# Reading a Nanobody Interface, Substitution by Substitution

The target is a bacterial protein containing an antitoxin Xre/MbcA/ParS-like toxin-binding domain.

Target sequence: MSVPANQVLNLQSDQTRKDLARTVAALFEKWGLSAEEQLLLLGMSPESRKVLPQYRRGERALPNAPDTLARVGYLLGIHKGLRLLFPESEALRFGWVKLRNRVLEGHTPLEVMLTDGLLGVARIARFIDFQRGQ

Starting nanobody sequence: QVQLQESGGGLVQAGGSLRLSCAVSGSIRSLNFMDWYRQAPGKQRELVASLLGVDLTGYADSVKGRFTITRDNAKNTVYLQMNSLKPEDTAVYYCHAERMTGSGSRRSEHYWGQGTQVTVSS

Computed backbone of the complex, before any changes:
């Protein structure tokens, strides 16, 4: 029998989800985000604040939940895209989400992501992909 | 302290294959991104493949379906399998890693290998 349909989804092992958690938590620190902002971007309630240091230290895996994994995938994708767009300026790469943007009607990318949930995060990720061209 | 060392480059005919290796000194798990870049003469360096964890990958459109990035944590090594090579793939290939650590700074640590030449002849 060929590969079952759900074996592709098993690529998100416990260790992989810990690595993702550590990396996105580190990215949040480089973006200068508060704990509340970090939880909002992850789609988590304020009561979950204590998991953030555990993620940062690599001690806790992200939930194996499609919403959480999609959010993290988009967030890490934004950073990858910014490395390509701004290869000469780490200050711009890590500051970009807080810069007002005319295409976003004067809002910051961070404001869009915080306000519009998963769709906002996805919109900013696609915006970065478009800016990179093909 | 992390150091990266590439190997596996060389001369190959179009349609052929090569596998590049990137040996990592230090803990490969401490790194947030492992990547392969390439730079052809007279061109800007470009990202070819990126890997986070063991299975979260990304590829440049020009190499999708032909190149595969993998890692072996036991051997502390990242690989780039390059199939169906074209003359346009001729470049120096660089292993790169980013570690998002460092107190009080909005900077990442970046590690680069010295590069390995890949030349694809027709």
């Amino acid at each position: 029998m060929s590969v079952p349909a759900n074996q592709v989804l098993n690529l998100q092992s416990d260790q992989t989800r810990k690595d993702l958690a550590r990396t996105v938590a580190a990215l949040f620190e480089k973006w200068g985000l508060s704990a509340e902002e970090q939880l909002l971007l992850l789609g988590m309630s304020p009561e979950s604040r204590k998991v953030l240091p555990q993620y940062r230290r690599g001690e806790r895996a992200l939930p194996n939940a499609p919403d959480t994994l999609a959010r993290v995938g988009y967030l890490l994708g934004i950073h990858k895209g910014l490395r390509l767009l701004f290869p000469e300026s780490e200050a711009l790469r890590f500051g970009w989400v807080k810069l007002r943007n005319r295409v976003l009607e004067g809002h910051t990318p961070l404001e869009v992501m915080l306000t519009d949930g998963l769709l906002g995060v996805a919109r900013i990720a696609r915006f970065i992909d478009f800016q990179r061209g093909q | 302290q992390v150091q990266l060392q590439e190997s596996g480059g060389g001369l190959v005919q179009a349609g052929g294959s090569l596998r590049l290796s990137c040996a990592v000194s230090g803990s490969i798990r401490s790194l947030n991104f492992m990547d392969w870049y390439r730079q052809a003469p007279g061109k800007q360096r470009e990202l070819v493949a990126s890997l986070l964890g063991v299975d979260l990958t990304g590829y440049a459109d020009s190499v999708k379906g032909r190149f595969t990035i993998t890692r072996d944590n036991a051997k502390n090594t990242v690989y780039l399998q390059m199939n169906s090579l074209k003359p346009e793939d001729t470049a120096v290939y660089y292993c790169h890693a980013e570690r998002m650590t460092g107190s009080g700074s909005r900077r990442s640590e970046h590690y680069w290998g010295q590069g390995t030449q890949v030349t694809v002849s027709s």

Numbering is sequential along each chain, not an antibody scheme. All structures and binding effects were computed, not measured, and could be mistaken.

The site was largely helical. Binder CDR1 lay against target Q15, R22, T23 and H79, while CDR3 reached target A26, L27, K30 and E90. Binder D35 and E98 both formed salt bridges with target R83. Each variant was built on the current lead, the best design so far, and compared with it.

## 1. F33→Y + G102→S

After F33→Y + G102→S, the predicted interface was far less stable. In CDR1, F33 had packed against target T23 and H79, while G102 in CDR3 only grazed target K30. The variant yielded no reliable pose. Tyrosine's hydroxyl may have fitted poorly, but either substitution could have been responsible.

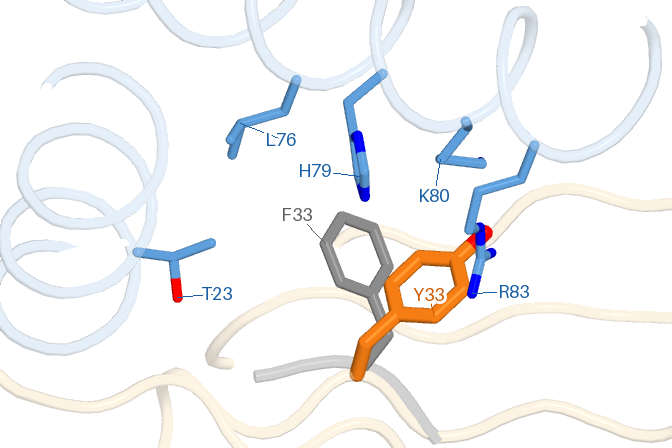
F33→Y laid onto the earlier pose near target T23, H79 and R83, with the old side chain gray, the new one orange and target residues blue. In every panel, a dashed line is a polar contact in that particular model; some don't hold up in repeat predictions, and the text doesn't count them.

## 2. N32→Q + T101→M

With N32→Q + T101→M, predicted engagement fell sharply. CDR1's N32 had packed on and hydrogen-bonded to target T23, and CDR3's T101 had brushed target K30. Glutamine's extra length might misplace the amide, but the pair could not be positioned confidently or separated in effect.

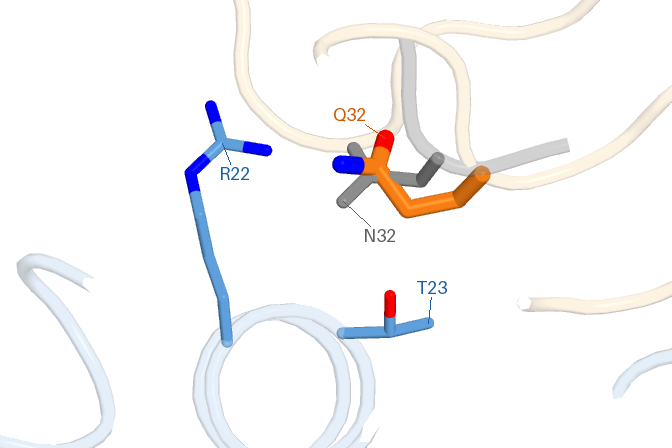
N32→Q beside target R22 and T23.

## 3. N32→D

When N32→D was modeled, the complex was about as stable as before. Aspartate, nearly asparagine's shape, kept both contacts with target T23 and added a salt bridge to target R22. The cost of desolvating a charge may have offset that gain. The starting design remained the lead.

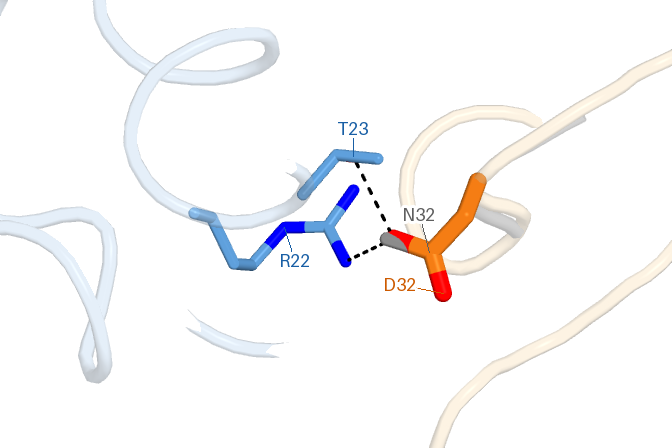
N32→D beside target R22 and T23.

## 4. N32→L + S50→W

Modeling suggested that N32→L + S50→W cost the binder affinity. Leucine cannot hydrogen-bond through its side chain, and it lost hold of target T23. In CDR2, S50 had only skirted target K80 and R83, whereas tryptophan packed on K80. The pose shifted and binder D35 lost its salt bridge to target R83, so the new packing perhaps came at too high a price.

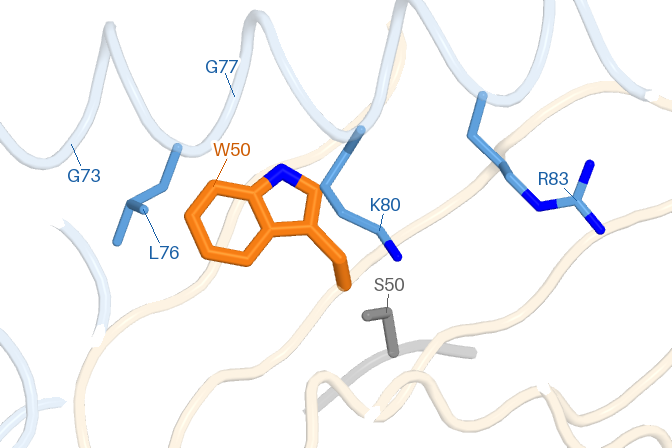
S50→W near target L76, K80 and R83.

## 5. D35→Y

Once D35→Y was made, the predicted interaction was severely undermined. This CDR1 aspartate had paired with target R83, and no dependable pose emerged without it. A bulky neutral ring probably both removed the charge pairing and crowded the site.

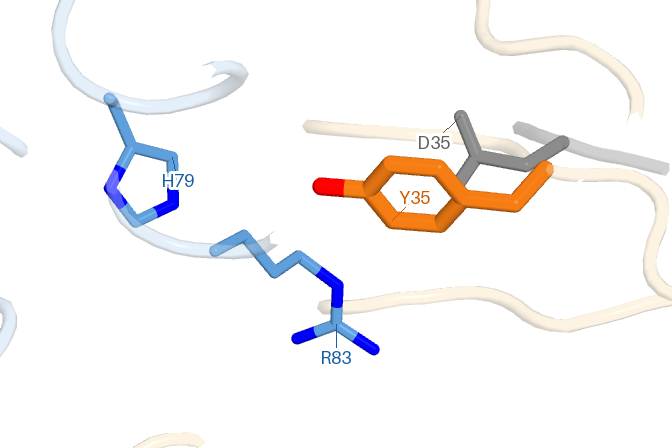
D35→Y near target H79 and R83.

## 6. L56→S + M100→F

After L56→S + M100→F, the modeled interface was more stable. In CDR3, phenylalanine kept methionine's packing on target A26, L27 and K30, gave up T23, and reached H79 and F94. A broad ring plausibly suited this partly aromatic patch. In CDR2, L56 had scarcely met target L20, and serine made no lasting contact.

The pose also shifted, letting binder Y37 hydrogen-bond to target R83 and ending a close approach of like charges between binder E98 and target E90. Neither substitution could claim sole credit, and both entered the new lead.

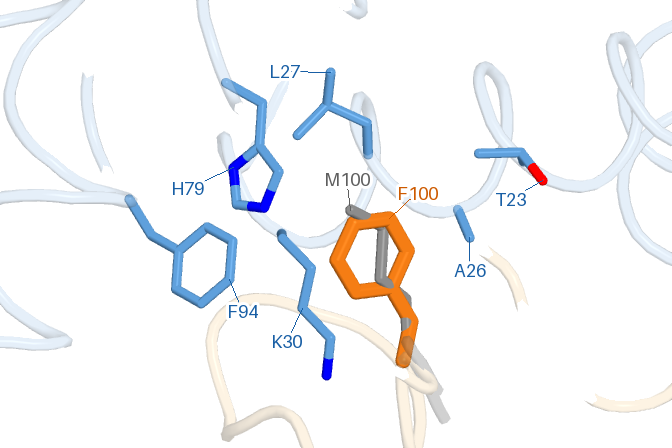
M100→F among target A26, L27, K30, H79 and F94.

## 7. S105→T

S105→T left predicted engagement comparable to the current lead's. Both serine and threonine at this CDR3 position made only glancing contact with target K30, so the added methyl apparently had little to do. The substitution was not kept.

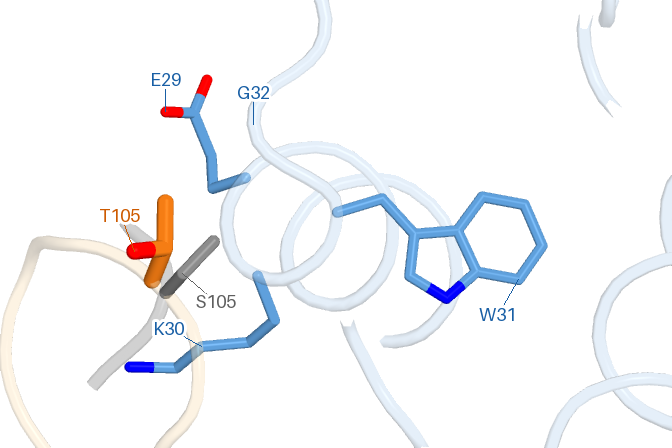
S105→T near target E29, K30 and W31.

## 8. Y59→N + F100→V

When Y59→N + F100→V was modeled, the complex was greatly destabilized. In CDR2, N59 made a backbone hydrogen bond to target R132, where tyrosine had no stable contact. V100 retained target A26 and K30 but lost L27, H79 and F94, and the pose moved. Valine was probably too short for that patch, although it was not tested alone.

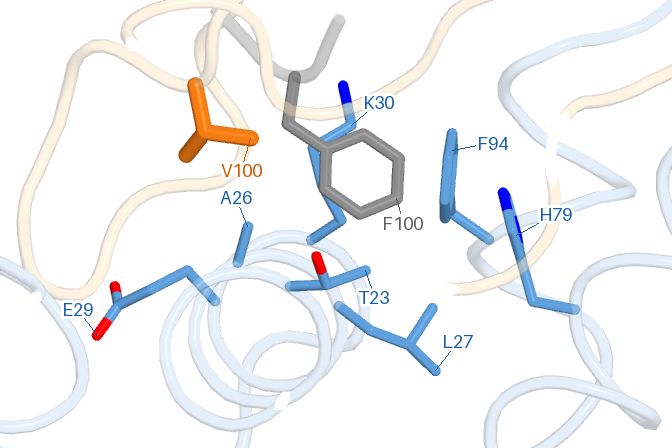
F100→V among target A26, L27, K30, H79 and F94.

## 9. Y59→D + S105→T

Modeling suggested that the binder gained affinity upon Y59→D + S105→T. T105 now formed two hydrogen bonds with target K30, one involving backbone, and binder R106 packed on target F94. Like the tyrosine before it, D59 had no consistent target contact. Since S105→T alone had changed little, D59 seemed to matter, alone or with T105, though its contacts did not explain how. Both were carried forward.

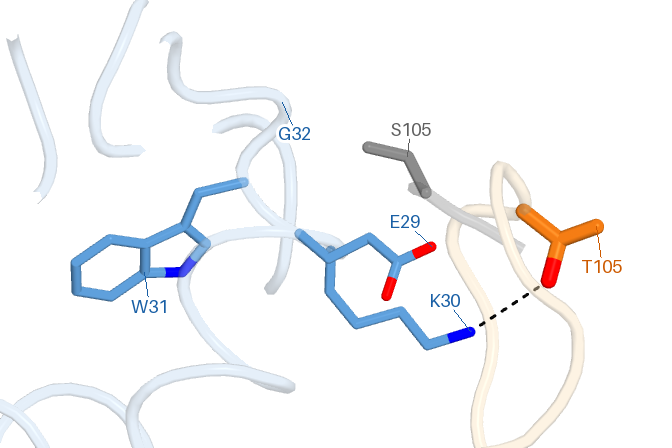
S105→T near target E29, K30 and W31.

## 10. G102→E

Once G102→E was made, the predicted interaction was essentially preserved. Glycine and glutamate at this CDR3 position both made a backbone hydrogen bond with target K30, and the new carboxylate added no salt bridge. The contact apparently needed no particular side chain, and the lead kept glycine.

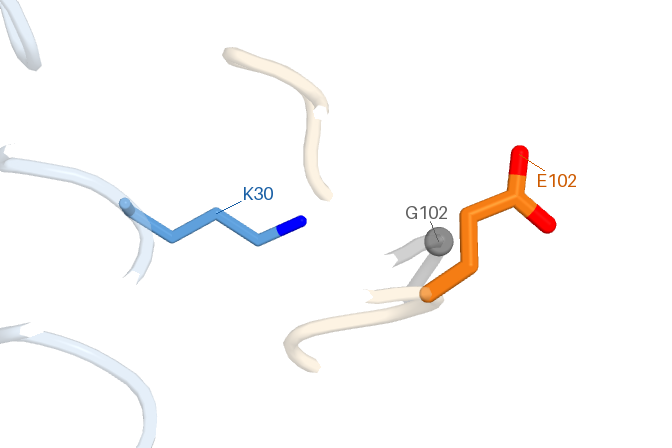
G102→E beside target K30.

## 11. G53→P

After G53→P, the computed interface was more stable. This CDR2 glycine had only brushed target L9, whereas proline packed against target L9, L11, L20 and G73. Its nonpolar ring suited that leucine-rich pocket and may also have stiffened the binder's loop. Nearby, binder L47 gained packing on target K80 and binder S56 hydrogen-bonded to it. This variant became the current lead.

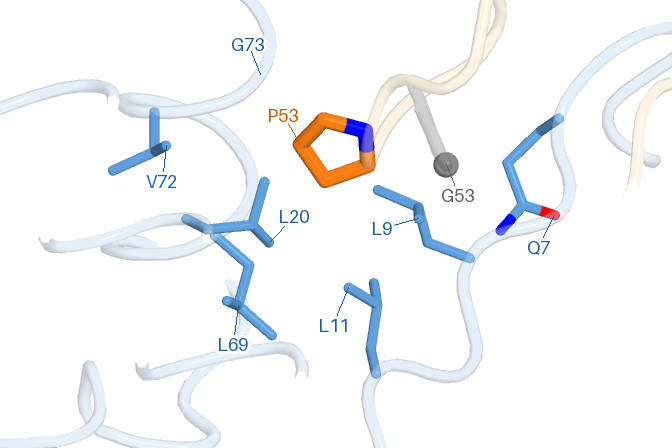
G53→P among target L9, L11, L20 and G73.

## 12. D35→A + L51→I

With D35→A + L51→I, predicted engagement was drastically reduced. D35 had formed a salt bridge with target R83, and CDR2's L51 had packed on target V8 and L9. No trustworthy pose remained. Loss of the charge would fit the D35→Y result, but isoleucine's different branching could also have contributed.

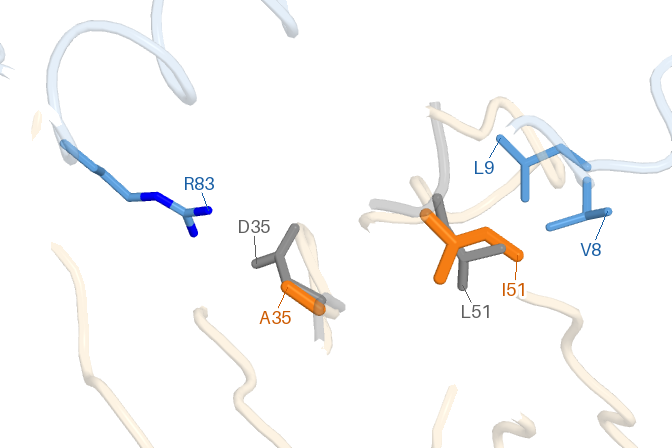
D35→A + L51→I laid onto the earlier pose near target V8, L9 and R83.

## 13. P53→D + T57→R

When P53→D + T57→R was modeled, the complex was destabilized. D53 abandoned the leucine pocket for a salt bridge with target K80. In the same loop, R57 packed on target Y74 and paired with target D129, replacing threonine's packing on D129 and backbone hydrogen bond with K80. Binder N32 also lost target T23. Two new salt bridges seemingly could not repay these losses.

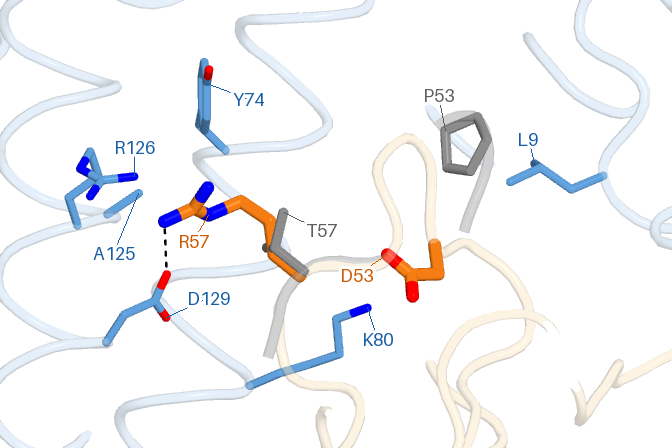
P53→D + T57→R near target L9, Y74, K80 and D129, with the old binder laid onto the new pose.

## 14. L52→R

Modeling suggested that L52→R lowered affinity. This CDR2 leucine had packed on target L76 and K80, whereas arginine merely skimmed target V8 and L9. Binder Y37 also lost its hydrogen bond to target R83. A positive side chain was presumably ill suited to a spot flanked by leucine and lysine.

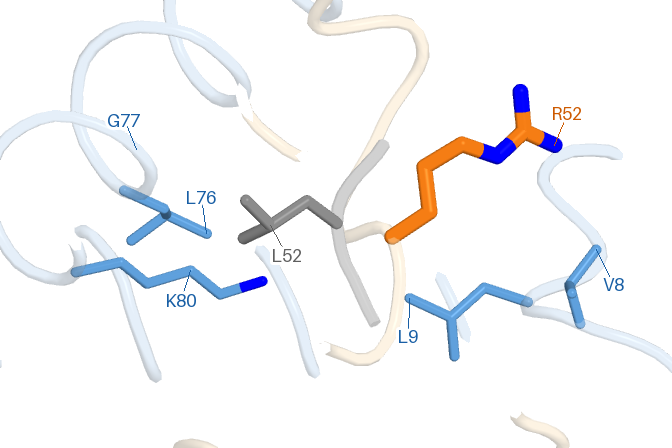
L52→R near target V8, L9, L76 and K80.

## 15. P53→S

Once P53→S was made, the predicted interaction weakened. Serine made a backbone hydrogen bond with target Q7, and both packed on and hydrogen-bonded to target K80, but it lost all of proline's pocket contacts. Binder L52 also came away from target L76 and K80. Polar contacts again appeared a poor exchange for nonpolar packing.

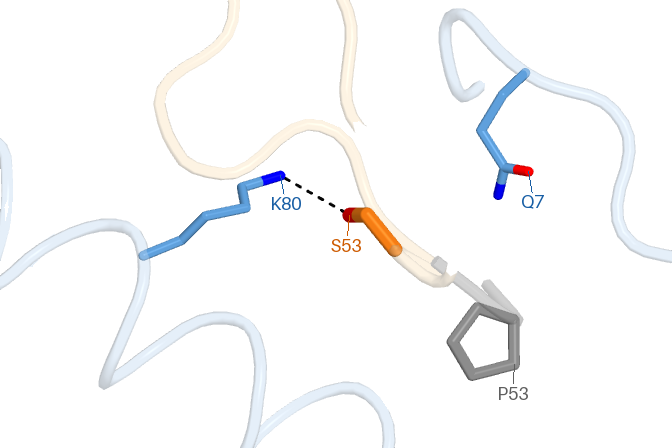
P53→S near target Q7 and K80, with the old binder laid onto the new pose.

## 16. P53→A + F100→L

After P53→A + F100→L, the modeled interface was less stable. A53 made no persistent target contact, L100 kept target A26, L27 and F94 but lost K30 and H79, and the pose shifted. Both replacements were nonpolar, suggesting that size and shape mattered too, though their effects could not be separated.

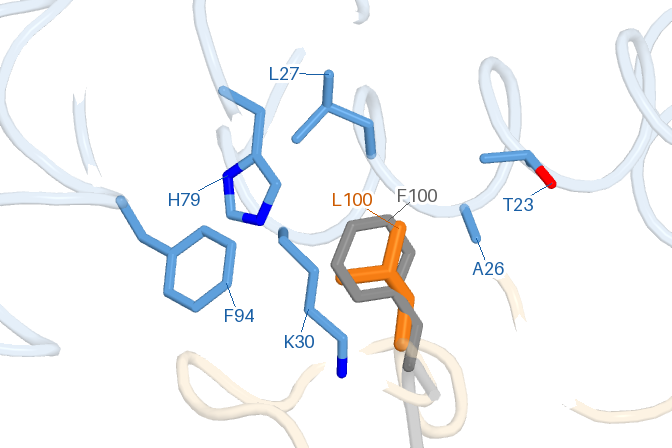
F100→L among target A26, L27, K30, H79 and F94.

## 17. T101→G + S108→R

With T101→G + S108→R, predicted engagement dropped steeply. These CDR3 residues had made backbone hydrogen bonds, T101 with target K30 and S108 with target E90. Glycine may have loosened the loop, or arginine crowded it, but without a credible pose the cause stayed uncertain.

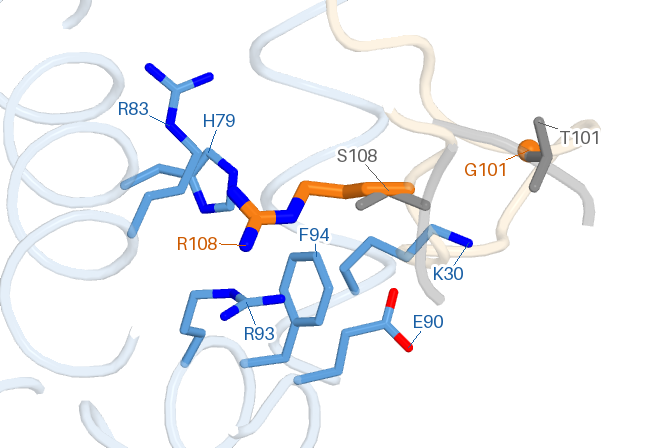
T101→G + S108→R laid onto the earlier pose near target K30, R83, E90 and F94.

## What this target wants from a binder

The best design was variant 11, carrying G53→P + L56→S + Y59→D + M100→F + S105→T. It was predicted to bind far better than the starting nanobody.

Final sequence: QVQLQESGGGLVQAGGSLRLSCAVSGSIRSLNFMDWYRQAPGKQRELVASLLPVDSTGDADSVKGRFTITRDNAKNTVYLQMNSLKPEDTAVYYCHAERFTGSGTRRSEHYWGQGTQVTVSS

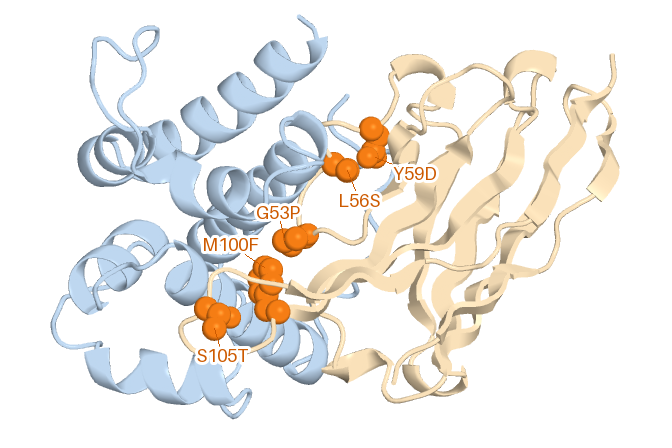
The whole final complex, with the target pale blue, the binder pale orange and side chains that differ from the start as orange spheres.

The predictions favored shaped nonpolar side chains on the binder: proline at 53 for the pocket of target L9, L11 and L20, leucine at 52 against target L76, and, less cleanly isolated, phenylalanine at 100 between target L27, H79 and F94.

Around these, they favored acidic binder residues facing the target's positive charges. D35 and E98 paired with target R83, and D59 paired with target K80 in the final model. Binder position 32 accepted asparagine or aspartate against target T23, while CDR3 held target K30 and E90 largely through backbone hydrogen bonds.

The models argued against removing the binder's charge at 35, placing arginine at 52, putting a polar residue at 53 and, more tentatively, shrinking 100. Above all, they did not favor trading well-fitted packing for extra salt bridges or hydrogen bonds.